The target, a nuclear transport factor 2 family protein from Streptomyces: MGRNTETLQRFLALIESGAIEEALRLMDPEVVIHEAESLPYSGDFHGPEGFIRLAETVFGLATLSLSDVRLLEDGDTVISRSKAKFTARATGRVLETEVVELYTFRDARIIEIDAFYKDTHAVVEILRP

The starting antibody Fv: VH: EVQLQQSGAELVKPGASVKLSCTASGFTSTTLYFHWVKQRPEKGLEWIGRILLILDTTKYDPKFQDKATITADTSSNTAYLQLSSLTSEDTAVYYCAGYVGVWKAYWGQGTTLTVSS VL: DIQMTQSPASLSASVGETVTITCRASGNVRIFLAWYQQKQGKSPQLLVYNAYFLADGVPSRFSGSGSGTQYSLKINSLQPEDFGSYYCQHYFDDPYTFGGGTKLEIK

Structure prediction before any mutation:
């Protein structure tokens, strides 16, 4: 298991456990998070503070749980493929889908997260109030 | 119960500096933001800036960047707004707001600052 | 920087009426939009976050809508406690600018 894969596993575990301060230390100060264009939270989010703002905005729309997480490492990138369950807060409706995220590392810290959704249309529709 | 308590009214002379405070109680979140907002009757609400406690990072509206300094003391959950080189344009009510996520905002009662010669 | 243009600046209405206040952003702010209510002499209070979602304790007669650059706050069946000032604010990118406000007065 490569160092970047171990770092990503630790990051994901820290987020899941609510240890946010420790998780943020695994991010480069210049990190950028890219979200898919059609989503209500689309855009580029800068720095660990941008990550927090994005995460809190998404949490205000739905709860999100990930399962069957598979990690593939290629150089400075770790690819995460997972099953994602969205439960919309406005309606209680549930969507089960898949998400791929590309985590790019520099000096053992996350510097880029690029998010891809198997079905962006379905995500948009489940988040519609 | 979450509450934000702001410091009392200030009457100051032009050219002086003032430091306003806002103390939060009842917060348990580590991702607490404090925002400072200025209100003059003719201009409505103006966002001055914010501080994120967990990272000790600040951002300002550019028009306040040379006027305002936002700091915080995490041990007392207190945010501060320092205003320098005061002019009559700084006469306003100043609000602090504490955010936990985007869905919960708690506002202080406001502090009236009067800059008068 | 994204500017918020709010209209109308003032509005007179009777109890029981339905009113709509609009806010236009100079750039796409996605879902990152809030509405605040401020009664005279009081601090602002959050009404709507993420463009559509009511903050805790806000009556269901309030609703937010819109996306991109056009947003609306609708108040159905106005009550006496609804009169006051209303502000939109985006939080997509710094600075988090407010709209100019709408004063809602009793007719």
């Amino acid at each position: 298991m490569g160092r970047n894969t171990e770092t990503l596993q630790r990051f994901l575990a820290l987020i899941e456990s609510g240890a946010i301060e420790e998780a943020l230390r695994l991010m480069d100060p210049e990190v950028v998070i890219h979200e898919a264009e059609s989503l209500p939270y689309s855009g580029d989010f800068h720095g660990p503070e941008g990550f927090i703002r994005l995460a809190e905005t998404v949490f205000g729309l739905a709860t999100l749980s990930l399962s069957d997480v598979r990690l593939l490492e290629d150089g400075d990138t770790v690819i995460s493929r997972s099953k994602a369950k969205f439960t919309a807060r406005a309606t209680g409706r549930v969507l089960e889908t898949e998400v791929v995220e590309l985590y790019t590392f520099r000096d053992a810290r996350i510097i880029e997260i690029d998010a891809f959704y198997k079905d962006t249309h379905a995500v948009v529709e489940i988040l519609r109030p | 119960e979450v509450q934000l308590q702001q410091s009392g009214a200030e009457l100051v002379k032009p050219g002086a500096s003032v430091k306003l405070s806002c103390t939060a109680s009842g917060f348990t979140s580590t991702t607490l933001y404090f925002h400072w907002v200025k209100q003059r009757p003719e201009k409505g609400l103006e966002w001055i800036g914010r501080i994120l406690l967990i990272l000790d990072t600040t951002k300002y509206d550019p028009k306040f960047q040379d006027k305002a300094t936002i700091t915080a003391d995490t041990s007392s959950n207190t945010a501060y707004l320092q205003l320098s080189s005061l002019t009559s344009e700084d006469t306003a009510v100043y609000y602090c707001a504490g955010y936990v996520g985007v869905w919960k905002a708690y506002w202080g009662q406001g502090t009236t600052l009067t800059v008068s010669s | 920087d994204i500017q918020m243009t709010q209209s109308p600046a003032s509005l007179s209405a009777s109890v029981g009426e339905t009113v709509t206040i609009t806010c236009r952003a100079s750039g796409n702010v996605r879902i990152f939009l809030a509405w605040y209510q401020q009664k005279q002499g009081k601090s602002p209070q959050l009404l709507v976050y993420n463009a559509y979602f009511l903050a805790d304790g806000v009556p269901s007669r309030f609703s937010g809508s819109g996306s991109g650059t056009q947003y609306s706050l609708k108040i159905n069946s106005l009550q006496p406690e609804d009169f006051g000032s209303y502000y939109c604010q985006h939080y997509f990118d710094d600075p988090y600018t407010f709209g100019g406000g709408t004063k809602l007065e009793i007719k």

The site is a mostly helical face carrying Glu49, Arg53, Glu56, Thr57 and Leu61, bordered by the loop from Pro40 to Ser42. Binder residues are prefixed H: or L: and numbered sequentially along each chain; target residues have no prefix. All structures here are modeled, so every effect on binding is a prediction rather than a measurement. Each mutant is compared with the parent, the best design so far, and is dropped unless it takes over that role.

L:I31V shortens a side chain lying against Pro40 and Leu61. The prediction: probably a better binder, and it becomes the parent. Valine keeps both contacts and the backbone hydrogen bond to Pro40. Nearby, L:Phe53 reaches Arg89 while L:Tyr49 leaves Gly60, suggesting that the light chain settles differently.

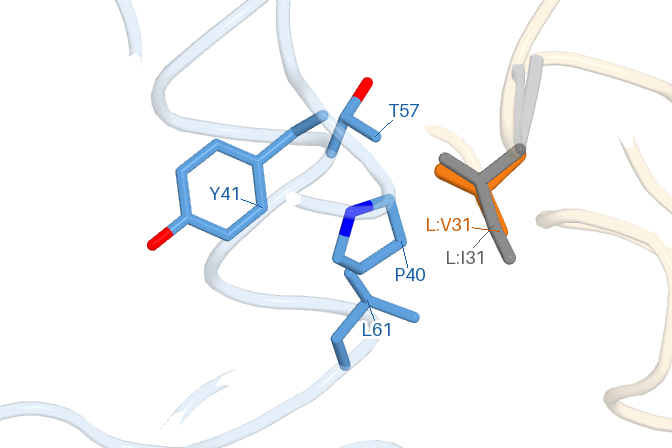
L:I31V beside Pro40 and Leu61, with the old side chain gray, the new one orange and target residues blue. Throughout, dashed lines are the polar contacts of just the one model drawn; the text follows the consensus of the predictions, so the two can differ.

H:T30V and H:G101N replace residues that graze Ile20 and Glu56, respectively, and H:V102Q replaces one resting on Glu56 and Thr57. This mutant loses predicted affinity. H:Asn101 meets Glu56, but H:Gln102 makes only glancing contact, H:Thr31 loses its hydrogen bond to Glu56 and L:Asn50 leaves Leu61. The longer polar side chains may unsettle a close fit.

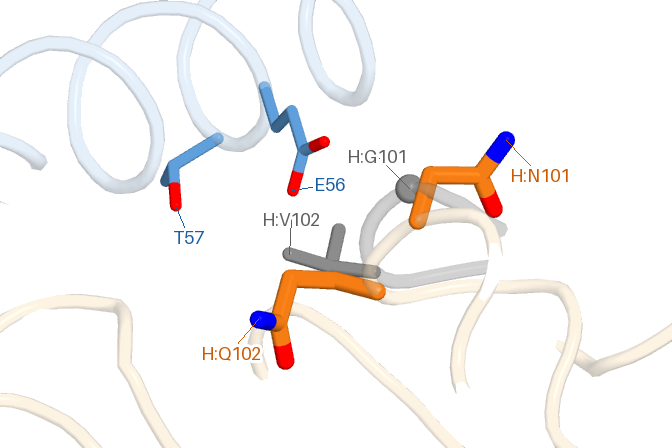
H:V102Q and H:G101N beside Glu56 and Thr57.

H:R50L removes a salt bridge to Glu49, L:F32D replaces a ring set against Tyr41, Phe45 and Thr57, and L:Y52F alters the contact with Pro129. Together they make modeled binding far weaker, with no reliable placement on the target. Losing the charge pair and putting a carboxylate among aromatic rings are both plausible causes.

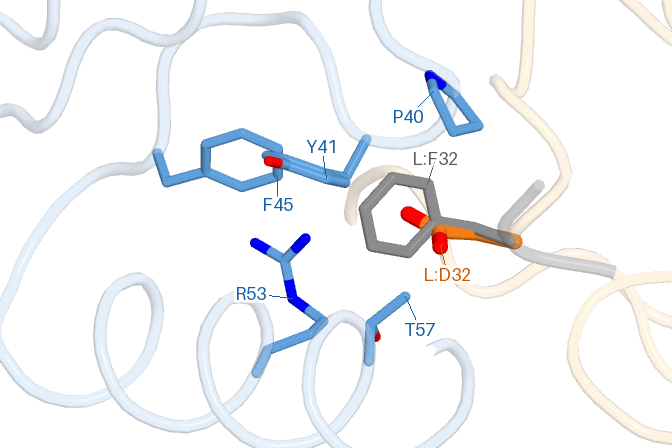
L:F32D laid onto the parent's pose, near Tyr41, Phe45 and Thr57.

L:R30Y and L:Y96R replace the hydrogen-bond partners of Ser42 and Arg53, while L:V31I restores isoleucine beside Pro40. Predicted affinity turns out much lower, and the docking is uncertain. The new arginine may repel Arg53, and tyrosine may fit poorly against Ser42.

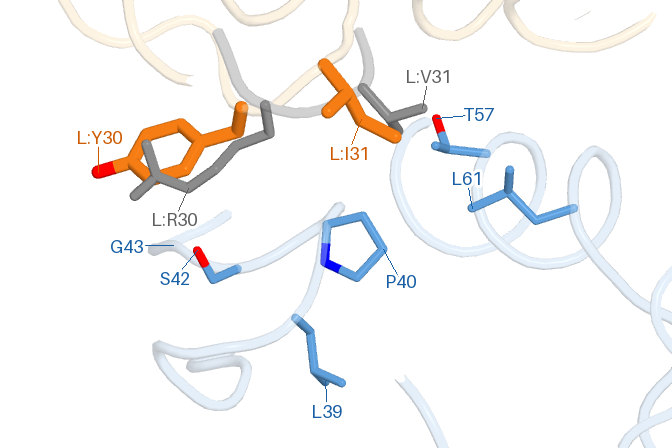
L:R30Y and L:V31I near Pro40, Ser42 and Leu61.

H:T31V changes a residue that touches Ile20 and hydrogen-bonds to Glu56. It comes with L:F32D and L:F92T, which both remove rings from Phe45. In the modeled complex, this is a strongly affinity-reducing combination. No trustworthy arrangement emerges, perhaps because Phe45 is stripped of its aromatic partners.

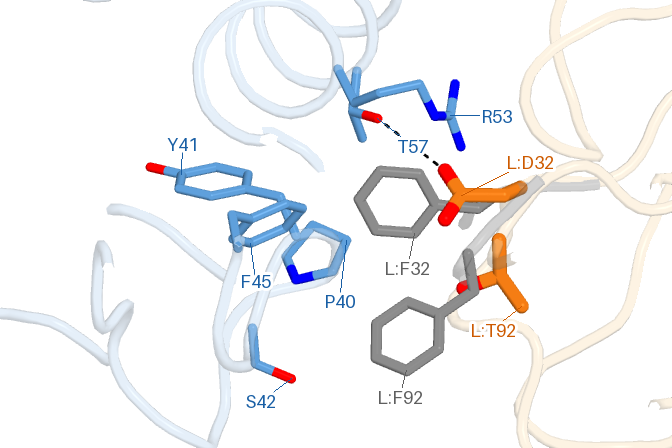
L:F32D and L:F92T near Tyr41, Phe45 and Arg53.

H:T31Y enlarges the residue by Ile20 and Glu56, L:Y52V shrinks the one on Pro129, and L:Y91D replaces a ring brushing Arg53 and Thr57. The prediction: probably a much worse binder. Its position is unresolved, so contacts cannot say why, though aspartate may be a poor substitute for a ring within CDR-L3.

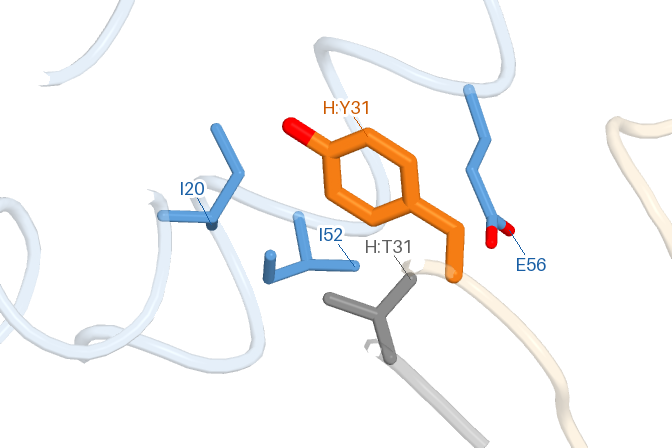
H:T31Y near Ile20, Ile52 and Glu56.

H:V102N makes the contact with Glu56 and Thr57 polar, L:R30A removes the side chain bonded to Ser42, and L:Y52K puts a charge by Pro129. The mutant loses much of its predicted affinity and finds no definite binding mode. Giving up nonpolar packing and hydrogen bonds together is a likely reason.

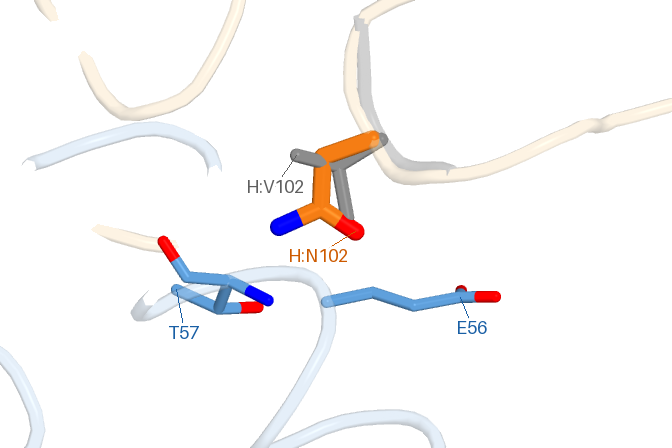
H:V102N laid onto the parent's pose, beside Glu56 and Thr57.

H:T31I replaces the threonine at Ile20 and Glu56, H:Y33W enlarges a ring that only skims Glu49 and Ile52, and L:Y52F removes a hydroxyl near Pro129. These swaps make modeled binding stronger, and all pass into the new parent. H:Trp33 lies across Glu49, Ile52 and Glu56 and hydrogen-bonds to Glu56, while H:Ile31 has no consistent contact and L:Phe52 stays on Pro129. The indole plausibly adds surface while taking over the threonine's bond, although no mutant isolates it.

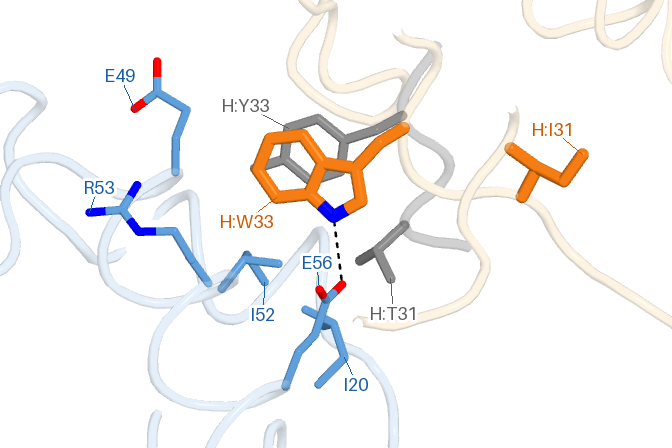
H:Y33W and H:T31I near Glu49, Ile52 and Glu56.

H:L32A trims a residue at the edge of Glu56, H:L55E charges one that covers Leu24 and Pro48, and L:F52N takes the ring off Pro129. Computed affinity comes out far lower, with no dependable docking. Glutamate probably suits neither the nonpolar patch nor neighboring Glu49.

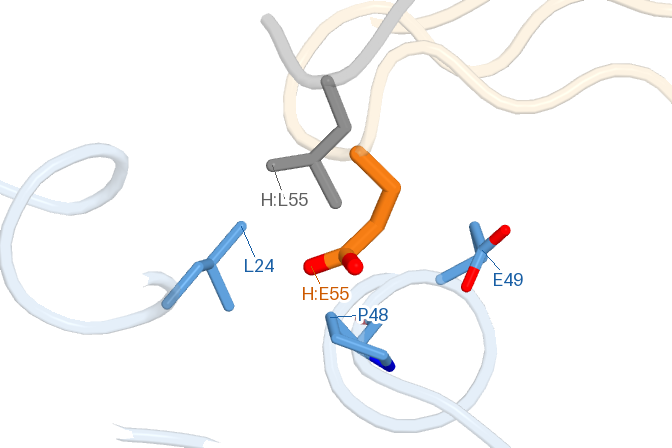
H:L55E laid onto the parent's pose, near Leu24, Pro48 and Glu49.

H:L52R replaces a leucine against Glu49, H:L55F puts a ring by Leu24 and Pro48, and L:F32H changes the ring at Tyr41, Phe45 and Thr57. For the complex, this set is predicted to reduce affinity sharply. The model cannot place it with confidence. Crowding in CDR-H2 could be responsible, as could histidine's polarity.

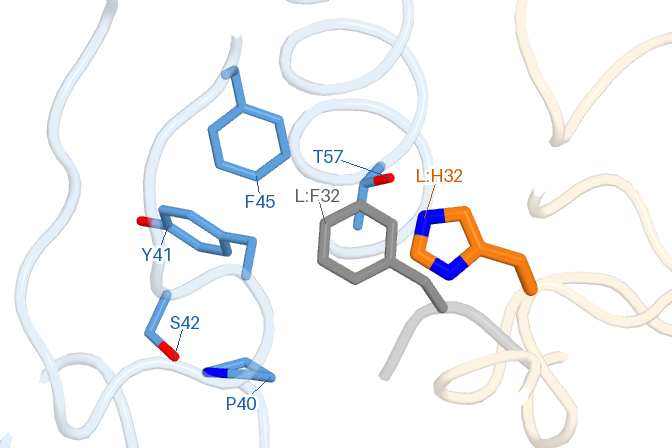
L:F32H near Tyr41, Phe45 and Thr57.

H:L55M alters the contact with Leu24 and Pro48, L:Y49R replaces a framework residue grazing Gly60, and L:Y96F removes the hydroxyl bonded to Arg53. The prediction: probably a far worse binder. H:Met55 keeps only Pro48, L:Arg49 finds no lasting partner, and L:Phe96 touches Arg53 without bonding. L:Phe32 and L:Tyr91 now lean on Arg53, but H:Trp33 and L:Asn50 lose their hydrogen bonds, so the interface appears to shift and loosen.

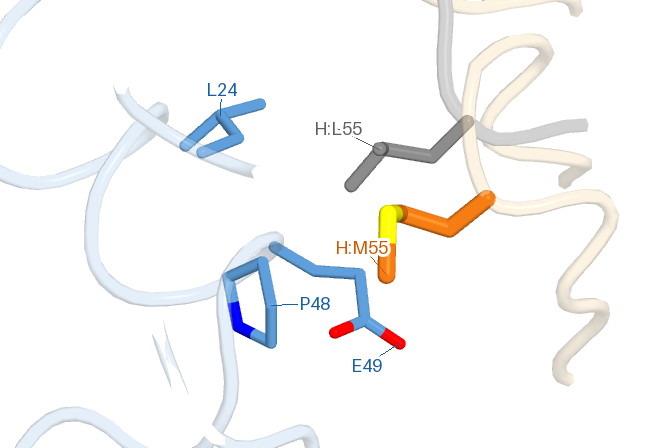
H:L55M beside Leu24, Pro48 and Glu49.

L:R30N shortens the partner of Ser42, L:F32W enlarges the ring at Tyr41 and Phe45, and L:N50E replaces an amide that touches Leu61 and bonds to the Thr57 backbone. This mutant suffers a large loss of predicted affinity, and its placement is unclear. Tryptophan may be too bulky, and glutamate cannot donate a hydrogen bond to a backbone carbonyl.

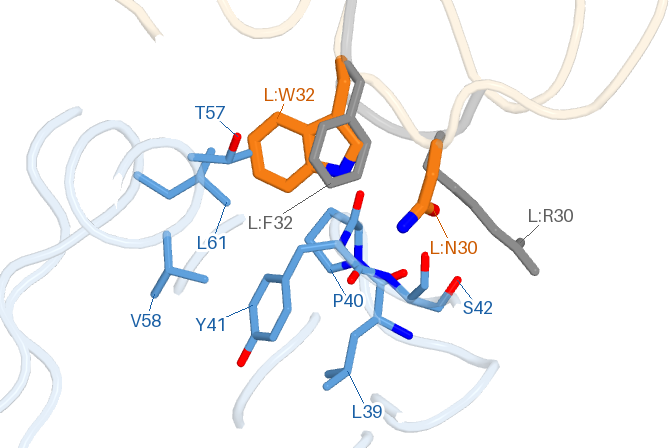
L:F32W and L:R30N laid onto the parent's pose, near Tyr41, Ser42 and Thr57.

H:V102F adds bulk against Glu56 and Thr57, while L:N50D and L:Y96F change the groups bonded to the Thr57 backbone and Arg53. They make modeled binding much weaker, leaving no credible complex. Even these similarly shaped light-chain replacements probably forfeit their hydrogen bonds, and the new ring at H:102 may crowd the helix.

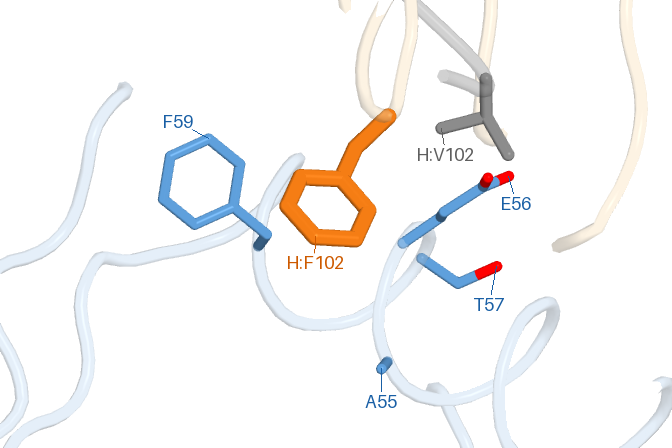
H:V102F laid onto the parent's pose, near Glu56, Thr57 and Phe59.

H:K59H and H:Y99K change residues with no persistent target contact, and L:F53L replaces a ring against Leu61, Arg89 and Ala90. Predicted affinity turns out higher, and this mutant becomes the parent. H:His59 hydrogen-bonds to Glu49, while H:Lys99 stays clear of the target. L:Leu53 keeps the old contacts, and L:Phe52 now also reaches Leu61 and Ala90. Either the new bond or the closer packing could explain the gain.

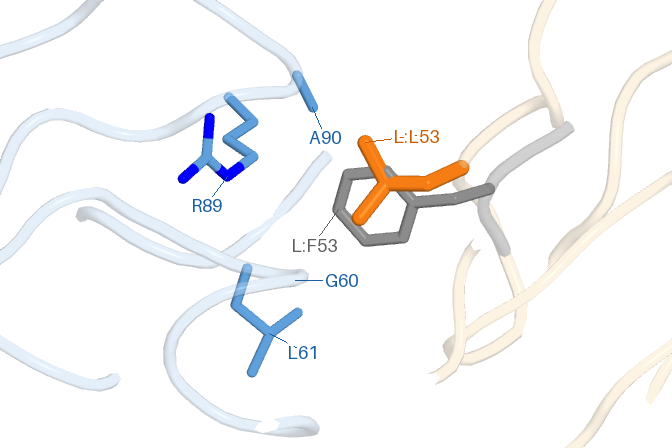
L:F53L beside Leu61, Arg89 and Ala90.

L:F52Y returns a hydroxyl to the ring on Leu61, Ala90 and Pro129. In the modeled complex it is roughly affinity-neutral, so the parent stays. Tyrosine keeps those contacts and adds a hydrogen bond to the Leu127 backbone, which may only repay the cost of displacing water.

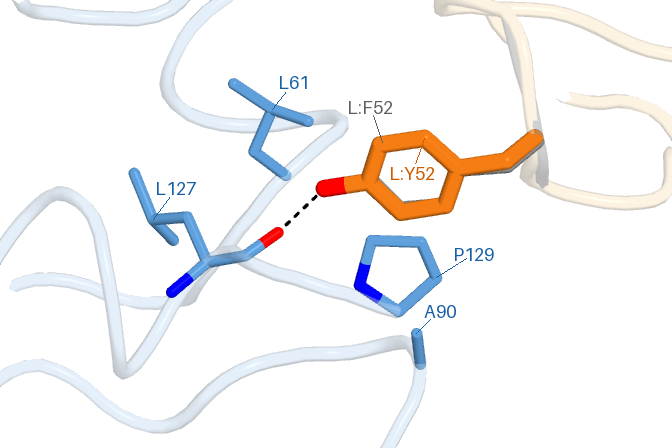
L:F52Y near Leu61, Ala90, Leu127 and Pro129.

H:L55Y enlarges the residue on Leu24, Pro48 and Glu49, H:T57D replaces a hydroxyl bonded to Glu49, and L:R30K changes the side chain at Pro40 and Ser42. The prediction: probably a much worse binder, with no settled orientation. Aspartate likely repels Glu49, tyrosine may not fit, and lysine keeps arginine's charge without its bonding geometry.

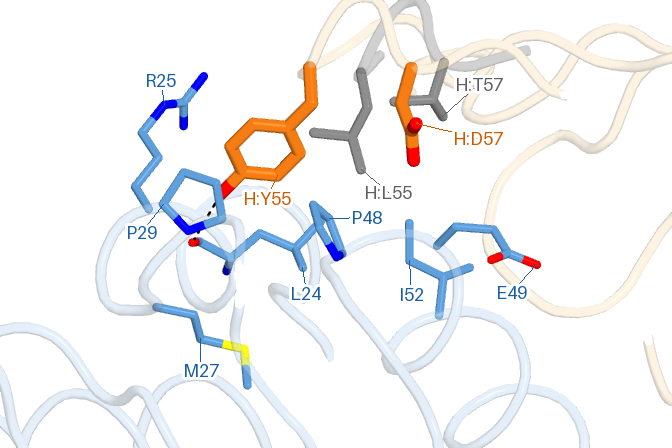
H:L55Y and H:T57D near Leu24, Pro48 and Glu49.

L:F32S removes the ring at Tyr41, Phe45 and Thr57, while L:Y91F and L:F92I change residues whose backbones bond to Arg53. The mutant loses a great deal of predicted affinity. L:Ser32 merely brushes Thr57, and L:Phe91 loses its bond, though L:Ile92 keeps its own. L:Val31 no longer bonds to Pro40, H:Trp33 leaves Ile52 and H:Val102 leaves Thr57, suggesting that the missing ring helps seat both chains.

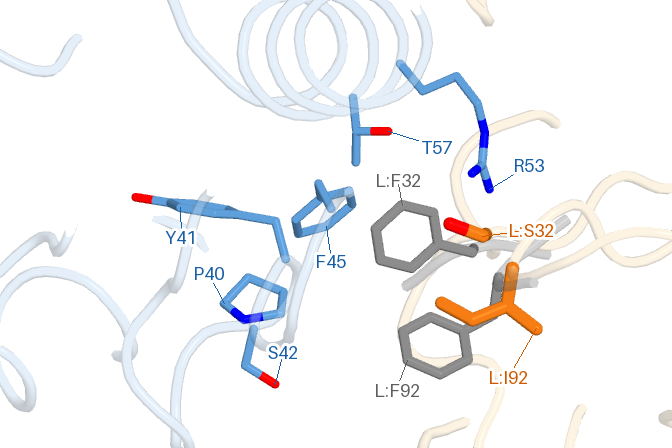
L:F32S and L:F92I near Tyr41, Phe45 and Arg53.

The best design carries H:T31I, H:Y33W, H:K59H, H:Y99K, L:I31V, L:Y52F and L:F53L. It is predicted to bind far better than the start, with a confidently modeled interface.

Its sequence: VH: EVQLQQSGAELVKPGASVKLSCTASGFTSTILWFHWVKQRPEKGLEWIGRILLILDTTHYDPKFQDKATITADTSSNTAYLQLSSLTSEDTAVYYCAGKVGVWKAYWGQGTTLTVSS VL: DIQMTQSPASLSASVGETVTITCRASGNVRVFLAWYQQKQGKSPQLLVYNAFLLADGVPSRFSGSGSGTQYSLKINSLQPEDFGSYYCQHYFDDPYTFGGGTKLEIK

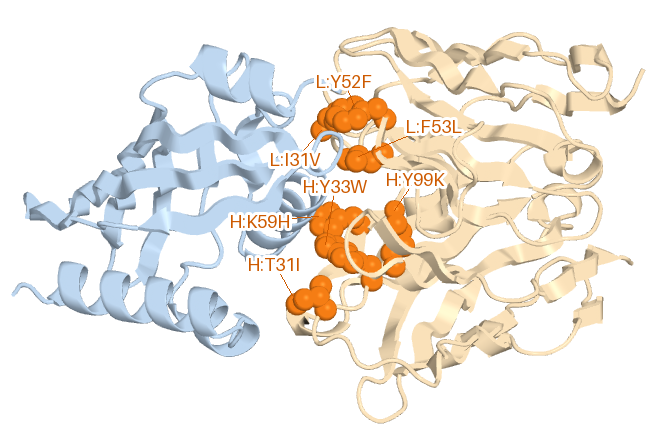
The final complex, with the target pale blue, the binder pale orange and side chains that differ from the start as orange spheres.

The predictions favor surrounding Glu49 with a positive charge and hydrogen-bond donors, here H:Arg50, H:Thr57 and H:His59, and covering Ile52 and Glu56 with tryptophan at H:33. Arg53 is held by the L:Tyr96 hydroxyl and the backbones of L:91 and L:92, Ser42 by L:Arg30, and the Thr57 backbone by the neutral amide of L:Asn50.

For packing, they favor phenylalanine at L:32 against Tyr41 and Phe45, leucine at H:55 against Leu24 and Pro48, and valine at L:31 and H:102, with H:Trp103 over Phe59 and Gly60. Around Leu61, Ala90 and Pro129, either phenylalanine or tyrosine serves at L:52, alongside leucine at L:53.

Every mutant that replaces L:Arg30, L:Phe32, L:Asn50, L:Tyr96, H:Leu55 or H:Val102 fares worse, though always with other swaps present, so individual blame is uncertain. The modeled results argue against acids near Glu49 or the aromatic patch, added positive charge facing Arg53, and extra bulk where a compact side chain already fits.